# A helical minibinder against a bacterial STAS/SEC14 domain protein: design review

The target is a STAS/SEC14 domain-containing protein from Bacteria; the sequence shown may be one domain of it.

Target sequence: MKYKLSFCEIEQLTDNIFEATINEGAVIDRKCAEEAQIFWHDLRKEPYELLVNNKNQFSYSFMGSQKIGEHSLERKTAVLVDNPISKDQMATVLELKKLYGNAKNRKVFQDRDKALKWLKTS

The binder is a 68-residue minibinder.

Starting binder sequence: MKKEKIIIKLVKVMLINDKRYLKRQGISEEEKKKKLKRHYPNYRKEVKDFLDDDELAQLDRIFEEILQ

In silico complex, binder last:
């Protein structure tokens, strides 16, 4: 199944694993985070795992960075980065989430196979 | 203390990413600066309640440096 949000495209990879590819030039703000919450709330009634593909250039606003991924059924989130700027951005977002107590089961990877393997662990 | 430093870093990274994206769009330096000046107030507003006046002044200086 494939789904389209204002800021990303989502593809179901397995029964429980989804891949979100962020649109080129997107700014993930509070509205984007709220749109994603509604989408996941409507789509899933059981736990799921998310691969966030950062191959395109995009940025987070502060409120977007804090609000994104706040759905309770999002069991694990792997963020796939392929360049130093995207890596630094995601490391900074993760640091902030940890400080505000909302960094559960979220990791940054450069290798897609390692990310998918991690998403499948308990 | 440490939180405020990380918040400032995030806004800096957001601005660097914006600048990089705008460079790839192939627009003039003048238009790029204009778009950055439009984006920064929104980013600043989101974080102002978490930073004191000195920290906000630091953020403004970082923005001016990126704008160059």
């Amino acid at each position: 199944m494939k789904y389209k949000l204002s800021f990303c495209e989502i593809e179901q990879l397995t029964d429980n694993i989804f891949e979100a590819t962020i649109n080129e030039g997107a700014v993930i703000d509070r509205k984007c985070a709220e749109e994603a919450q509604i989408f996941w709330h409507d789509l899933r009634k059981e736990p799921y795992e998310l691969l966030v593909n950062n191959k395109n250039q995009f940025s987070y606003s502060f409120m977007g960075s804090q609000k994104i991924g706040e759905h309770s059924l999002e069991r694990k989130t792997a963020v796939l980065v392929d360049n130093p700027i995207s890596k630094d951005q995601m490391a900074t977002v993760l640091e902030l989430k940890k400080l505000y107590g909302n960094a559960k089961n979220r990791k940054v990877f450069q290798d897609r196979d390692k990310a998918l393997k991690w998403l499948k662990t308990s | 203390m440490k939180k405020e430093k990380i918040i400032i870093k995030l806004v800096k990274v957001m601005l660097i990413n914006d600048k990089r994206y705008l460079k790839r769009q192939g627009i003039s330096e003048e238009e790029k600066k204009k778009k950055l000046k439009r984006h920064y107030p929104n980013y600043r507003k989101e974080v102002k309640d978490f930073l004191d006046d000195d920290e906000l002044a630091q953020l403004d200086r970082i923005f001016e440096e990126i704008l160059q």

Every structure here is a computed model, and the direction of each change in binding is likewise a computational prediction that no experiment has confirmed.

In the starting model, two binder helices share the work. Helix 1 runs along the target with Lys3, Ile6, Ile7 and Leu10 near one end, against a largely greasy surface that includes target Phe62, Thr92, Leu96 and Leu99. Further along, binder Asn17, Asp18, Arg20, Tyr21 and Arg24 meet a more polar edge containing target Glu24, Gln57, Ser59 and Gln89. Helix 2 adds binder Val47 and Phe50, both against target Phe62, and Glu46, whose side chain hydrogen-bonds to the backbone of target Phe62 and Met63. Target Phe62 is therefore touched from both helices.

Each mutant below is built on the incumbent, the best design so far, and compared with it.

## M1S

Carrying M1S, the complex with the target is predicted to be far more stable than the starting design. The mutant becomes the incumbent.

Residue 1 sits in the loop before binder helix 1 and has no steady target contact as either Met or Ser. The contacts therefore don't explain the size of the gain. Small shifts appear elsewhere: binder Lys2 now rests against target Leu99, and binder Lys9 trades its salt bridge with target Asp88 for one with target Glu95.

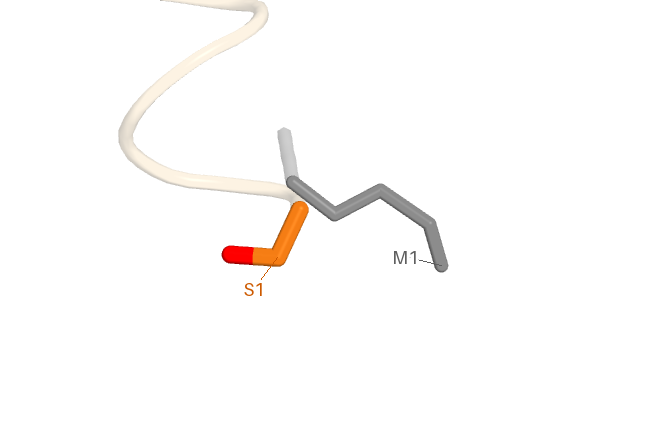
Close-up of M1S, with the old side chain in gray and the new one in orange; no target residue is close enough to be drawn. These views use one predicted model apiece and draw its polar contacts as dashes; a bond that most other predictions lack is treated as absent in the text.

## R20K/Y21R

Binding of the target by the R20K/Y21R mutant is predicted to deteriorate. The incumbent stays.

Both residues lie on binder helix 1 at the polar edge. Arg20 hydrogen-bonds to target Gln57 and lies against Asn83 and Ile85; Lys20 keeps Ile85 and hydrogen-bonds to Asn83 instead. Tyr21 hydrogen-bonds to target Glu24 and touches Gln57, whereas Arg21 touches Gln57 and Phe58. Binder Asp18 also loses its hydrogen bond to target Ser59. The loss may reflect this reshuffling of polar contacts, but the pair doesn't show which edit matters.

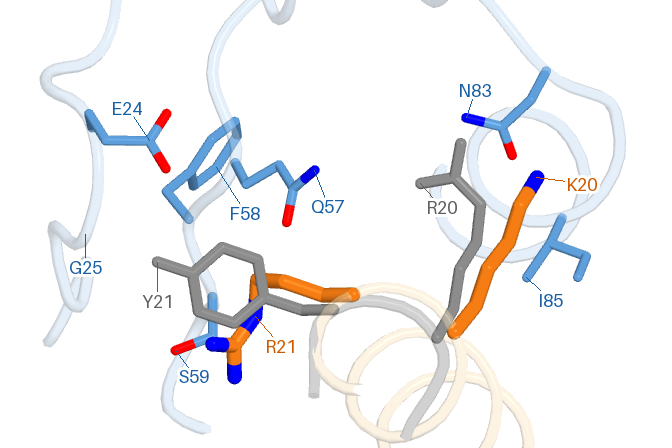
Close-up of R20K/Y21R with target Glu24, Gly25, Gln57, Phe58, Ser59, Asn83 and Ile85.

## K3I

Following K3I, the modelled complex shows severely impaired binding. The edit is dropped.

Lys3, near the start of binder helix 1, lies along target Leu99 and Tyr100. Ile3 can't be placed reliably in the model, so no replacement contact can be claimed. Greasy neighbors might seem to invite Ile, but the prediction goes firmly the other way. A plausible reading is that this position needs the length or positive charge that Ile lacks.

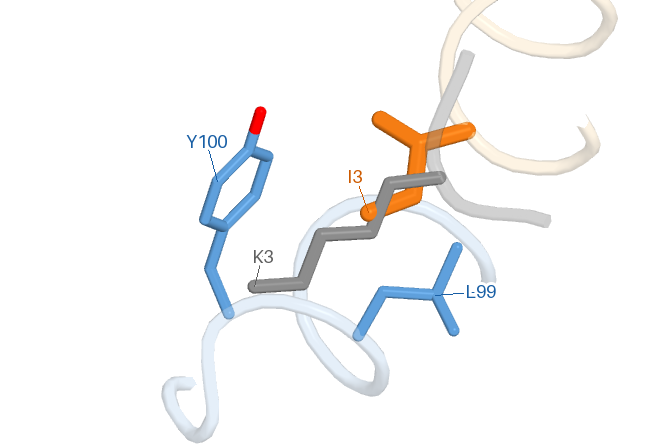
Close-up of K3I with target Leu99 and Tyr100.

## M14I/N17W

For the M14I/N17W mutant, predicted affinity for the target falls relative to the incumbent, which is retained.

These residues sit mid-way along binder helix 1. Met14 touches target Tyr60 and Phe62; Ile14 touches Ser61 and Phe62. Asn17 hydrogen-bonds to the backbone of target Phe58 and lies against Ile85 and Gln89. Trp17 loses the Phe58 bond and the Ile85 contact, though it gains Tyr60 and hydrogen-bonds to Gln89. Binder Ile16 and Asp18 also lose their contacts with target Ile85 and Ser59. Trp is much larger than Asn and may disturb its surroundings, but Met14 changes too, so the cause remains open.

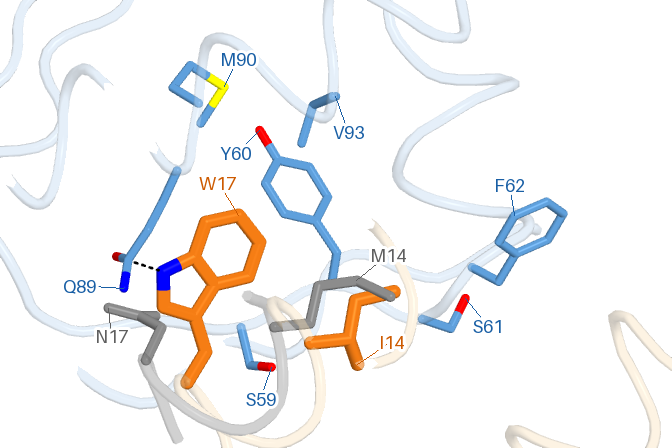
Close-up of M14I/N17W with target Ser59, Tyr60, Ser61, Phe62, Gln89, Met90 and Val93.

## K3R

Carrying K3R, the complex is predicted to be about as stable as the incumbent. The edit is not carried forward.

Arg3 keeps the contact with target Tyr100 but not the one with Leu99, and binder Lys2 also leaves Leu99. The level result contrasts with that of K3I. Arg, like Lys, is long and positively charged, which probably explains why it is tolerated here.

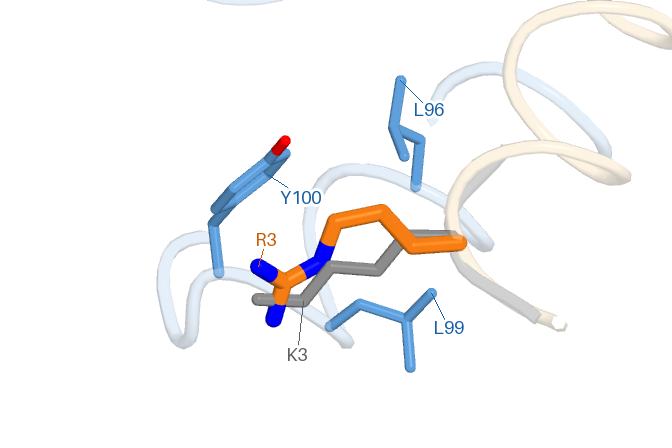
Close-up of K3R with target Leu96, Leu99 and Tyr100.

## N17E

Binding of the target by the N17E mutant is predicted to deteriorate, and the incumbent stands.

This edit tests position 17 alone. Glu17 still lies against target Ile85 and Gln89 and hydrogen-bonds to Ser86, but the bond from Asn17 to the backbone of target Phe58 is gone. Binder Asp18 loses its bond to target Ser59, and Arg20 its contact with Asn83. Glu is similar in polarity to Asn but carries a negative charge, which may be what this site resists.

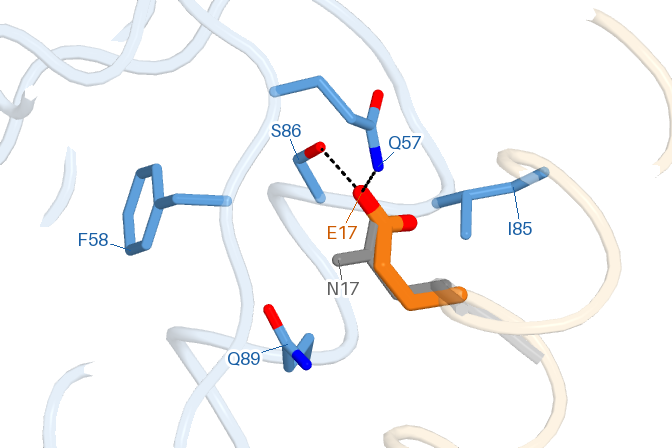
Close-up of N17E with target Gln57, Phe58, Ile85, Ser86 and Gln89.

## K3S/L10A

Following K3S/L10A, the modelled complex shows severely impaired binding. Neither edit is kept.

Both side chains on binder helix 1 are cut short. Lys3 had covered target Leu99 and Tyr100, and Leu10 had filled space against Phe62, Thr92 and Val93. Neither Ser3 nor Ala10 is positioned with any certainty. Losing greasy bulk at position 10 is a likely contributor, but K3S arrives with it, so the damage can't be divided between them.

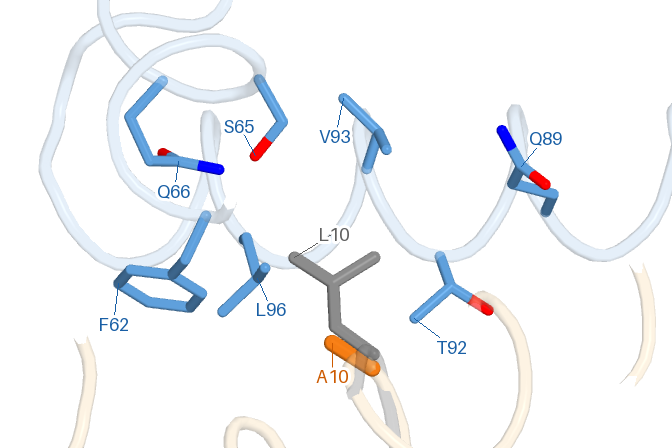
Close-up of L10A with target Phe62, Ser65, Gln66, Gln89, Thr92, Val93 and Leu96.

## I6V/L10D

For the I6V/L10D mutant, predicted affinity falls far below that of the incumbent, which remains in place.

Ile6 lies on binder helix 1 against target Glu95, Leu96 and Leu99; Leu10 meets Phe62, Thr92 and Val93. The model offers no dependable position for Val6 or Asp10. Val is a modest trim of Ile, while Asp puts a negative charge where a greasy side chain had been. The charge is the likelier culprit, though the pair doesn't prove it.

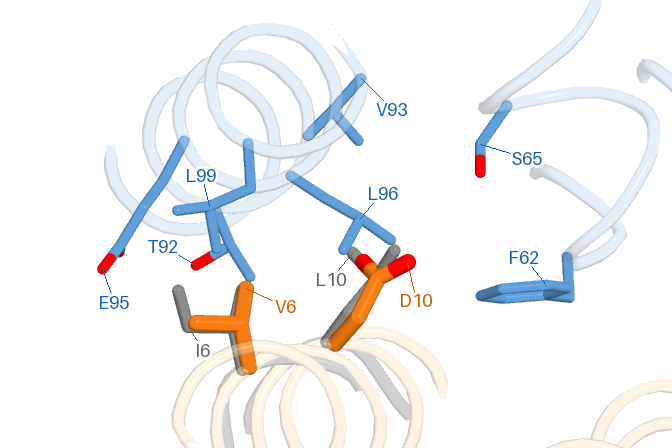
Close-up of I6V/L10D with target Phe62, Ser65, Thr92, Val93, Glu95, Leu96 and Leu99.

## R20Q

Carrying R20Q, the complex is predicted to be about as stable as the incumbent. Arg20 is retained.

Gln20 gives up the hydrogen bond to target Gln57 and the contact with Asn83, keeping only Ile85. Binder Lys3 also loses Leu99, and Phe50 loses Phe62. Binding is nevertheless predicted to hold, which suggests that the positive charge at position 20 is not essential.

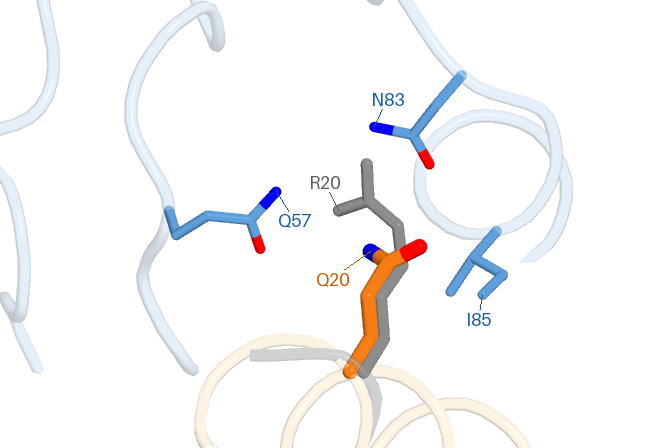
Close-up of R20Q with target Gln57, Asn83 and Ile85.

## I6A/E46K

Binding of the target by the I6A/E46K mutant is predicted to deteriorate sharply. The incumbent is unchanged.

Ala6 removes most of the side chain that met target Glu95, Leu96 and Leu99. On binder helix 2, E46K reverses the charge of the residue whose side chain hydrogen-bonds to the backbone of target Phe62 and Met63. Neither new residue has a trustworthy position. Lys can't stand in for Glu as a hydrogen-bond acceptor, which may matter, but the two edits can't be separated.

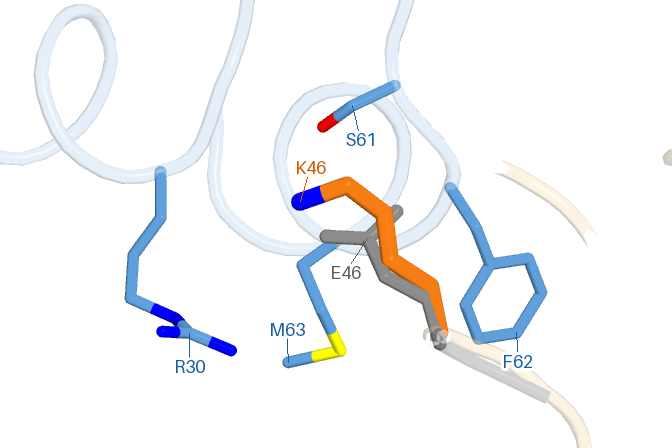
Close-up of E46K, with the mutant laid onto the earlier design's pose, and target Arg30, Ser61, Phe62 and Met63.

## I6T/R24N

Following I6T/R24N, the modelled complex shows improved binding. Both edits are carried forward.

Thr6 keeps all three of Ile6's target contacts: Glu95, Leu96 and Leu99. Near the far end of helix 1, Arg24 only touched target Gln57, while Asn24 touches it and hydrogen-bonds to it. The new bond may help, and Thr6 evidently preserves the contacts at its site, but the gain belongs to the pair.

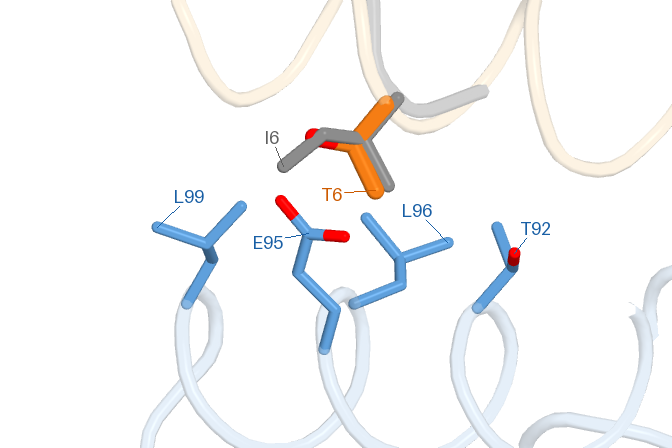
Close-up of I6T with target Thr92, Glu95, Leu96 and Leu99.

## Y43L

For the Y43L mutant, predicted affinity rises relative to the incumbent. Leu43 is carried forward.

On binder helix 2, Tyr43 hydrogen-bonds to the backbone of target Tyr60 and lies against Ser61. Leu43 gives up the bond and keeps the Ser61 contact, while binder Glu46 now also touches Ser61. The contact changes are too mixed to explain the gain, though a smaller, purely greasy side chain evidently fits the model here.

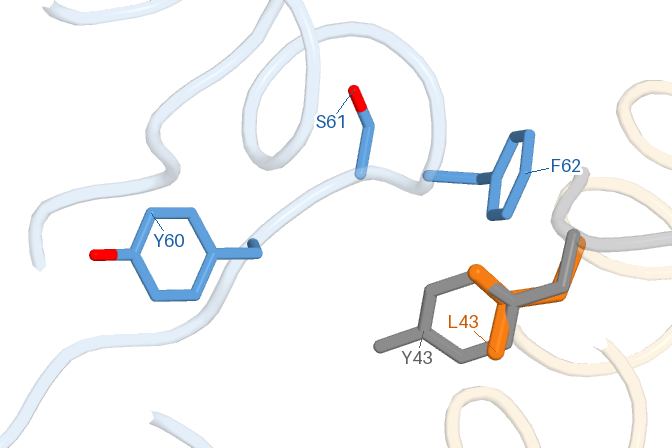
Close-up of Y43L with target Tyr60, Ser61 and Phe62.

## I16L/H39K

Carrying I16L/H39K, the complex is predicted to be more stable than the incumbent. Both edits are carried forward.

On helix 1, Ile16 rests against target Ile85, and Leu16 only grazes it. On helix 2, His39 makes little of target Tyr60, whereas the side chain of Lys39 hydrogen-bonds to that residue's backbone. Binder Glu46 loses its contact with Met63. The new bond is the clearest gain and may underlie the improvement, but I16L can't be ruled out as a contributor.

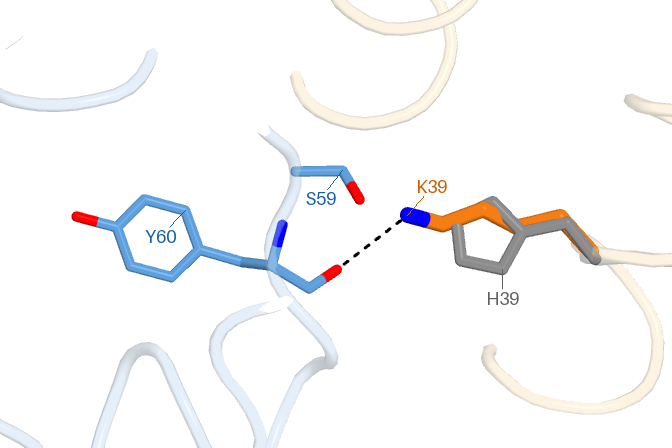
Close-up of H39K with target Ser59 and Tyr60.

## Y21M

Binding of the target by the Y21M mutant is predicted to remain comparable. Tyr21 stays.

Met21 keeps Tyr21's contact with target Gln57 and adds Phe58. Meanwhile, binder Asn17 swaps its hydrogen bond to the Phe58 backbone for one to Ser86, and binder Met14 and Leu43 lose contacts with Tyr60 and Ser61. These gains and losses may roughly cancel. The aromatic ring at position 21 does not appear to be required.

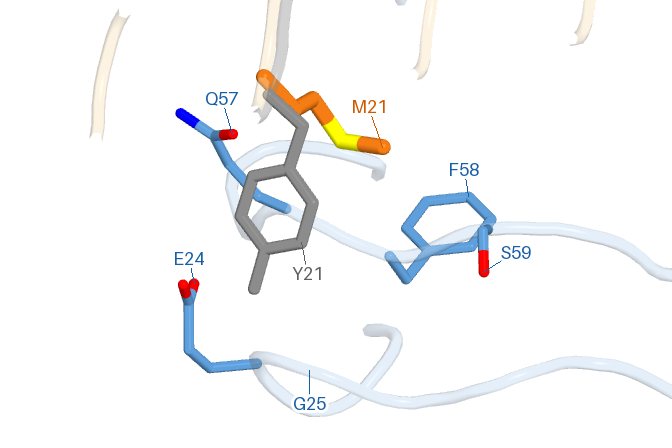
Close-up of Y21M with target Glu24, Gly25, Gln57, Phe58 and Ser59.

## K9R

Following K9R, the modelled complex shows essentially unchanged binding. Lys9 stays.

On helix 1, Arg9 keeps Lys9's contact with target Thr92 and adds a salt bridge with Glu95. The extra bridge brings no predicted benefit. Since both residues are positively charged, the swap may change little in this acidic neighborhood.

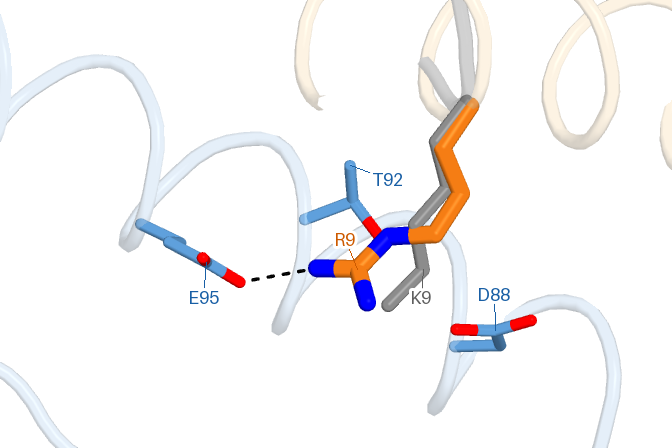
Close-up of K9R with target Asp88, Thr92 and Glu95.

## K32V

For the K32V mutant, predicted affinity stays about level with the incumbent, and Lys32 stays.

Residue 32, on binder helix 2, has no steady target contact as Lys or Val, which fits the flat result. The side effects are small: binder Asn17 gains a hydrogen bond to target Ser86, and Leu43 loses Ser61.

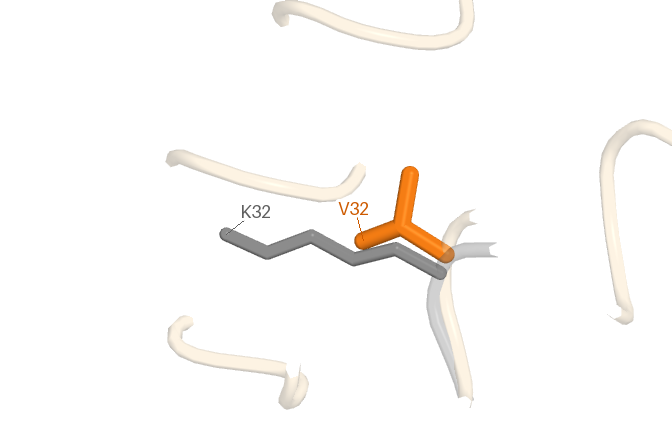
Close-up of K32V; no target residue is close enough to be drawn.

## The final design

The best design is the I16L/H39K mutant, which carries M1S, I6T, I16L, R24N, H39K and Y43L together. It is predicted to bind far better than the starting design, and its modelled interface is confident.

Final binder sequence: SKKEKTIIKLVKVMLLNDKRYLKNQGISEEEKKKKLKRKYPNLRKEVKDFLDDDELAQLDRIFEEILQ

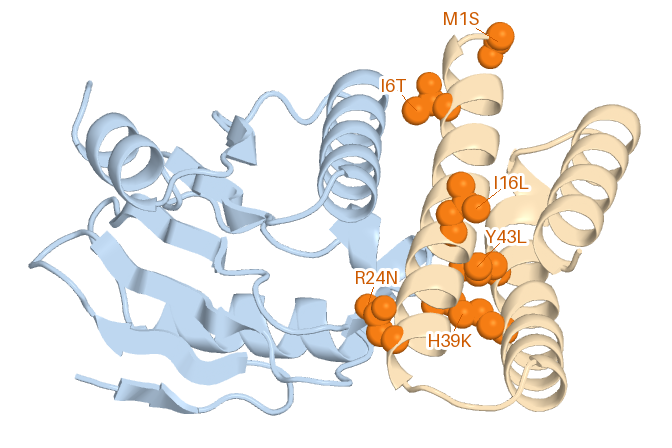
The whole final complex, with the target in pale blue, the binder in pale orange, and the side chains that differ from the start as orange spheres.

## What this target wants from a binder

The predictions favor a helix 1 that covers target Phe62, Thr92, Val93, Leu96 and Leu99. Binder position 10 most likely needs a greasy side chain such as Leu; both replacements, Ala and Asp, come with heavy predicted losses, though each has a partner edit. Position 6 accepts Thr in a favorable pair, while Val and Ala appear only in poor pairs, so its own preference is unsettled.

At position 3, beside target Leu99 and Tyr100, the predictions favor a long, positively charged residue: Lys and Arg are about equal, and Ile is far worse. At position 9, Lys and Arg are again interchangeable.

Position 17 favors Asn, which can hydrogen-bond to the Phe58 backbone or to Ser86. Glu is predicted to be worse there, and Trp is doubtful because it was tried only alongside M14I. Positions 20 and 21 are more forgiving: Gln and Met are each tolerated singly, but the Lys/Arg pair is not.

On helix 2, the predictions favor Leu at 43 and, less certainly, Lys at 39, where it can reach the Tyr60 backbone. Keeping Glu at 46 is prudent, since it bonds to the backbone of Phe62 and Met63, although its reversal to Lys was tested only together with I6A.

Finally, contacts are an incomplete guide. The large predicted gain from M1S comes at a residue that doesn't touch the target, and an added salt bridge at position 9 gains nothing.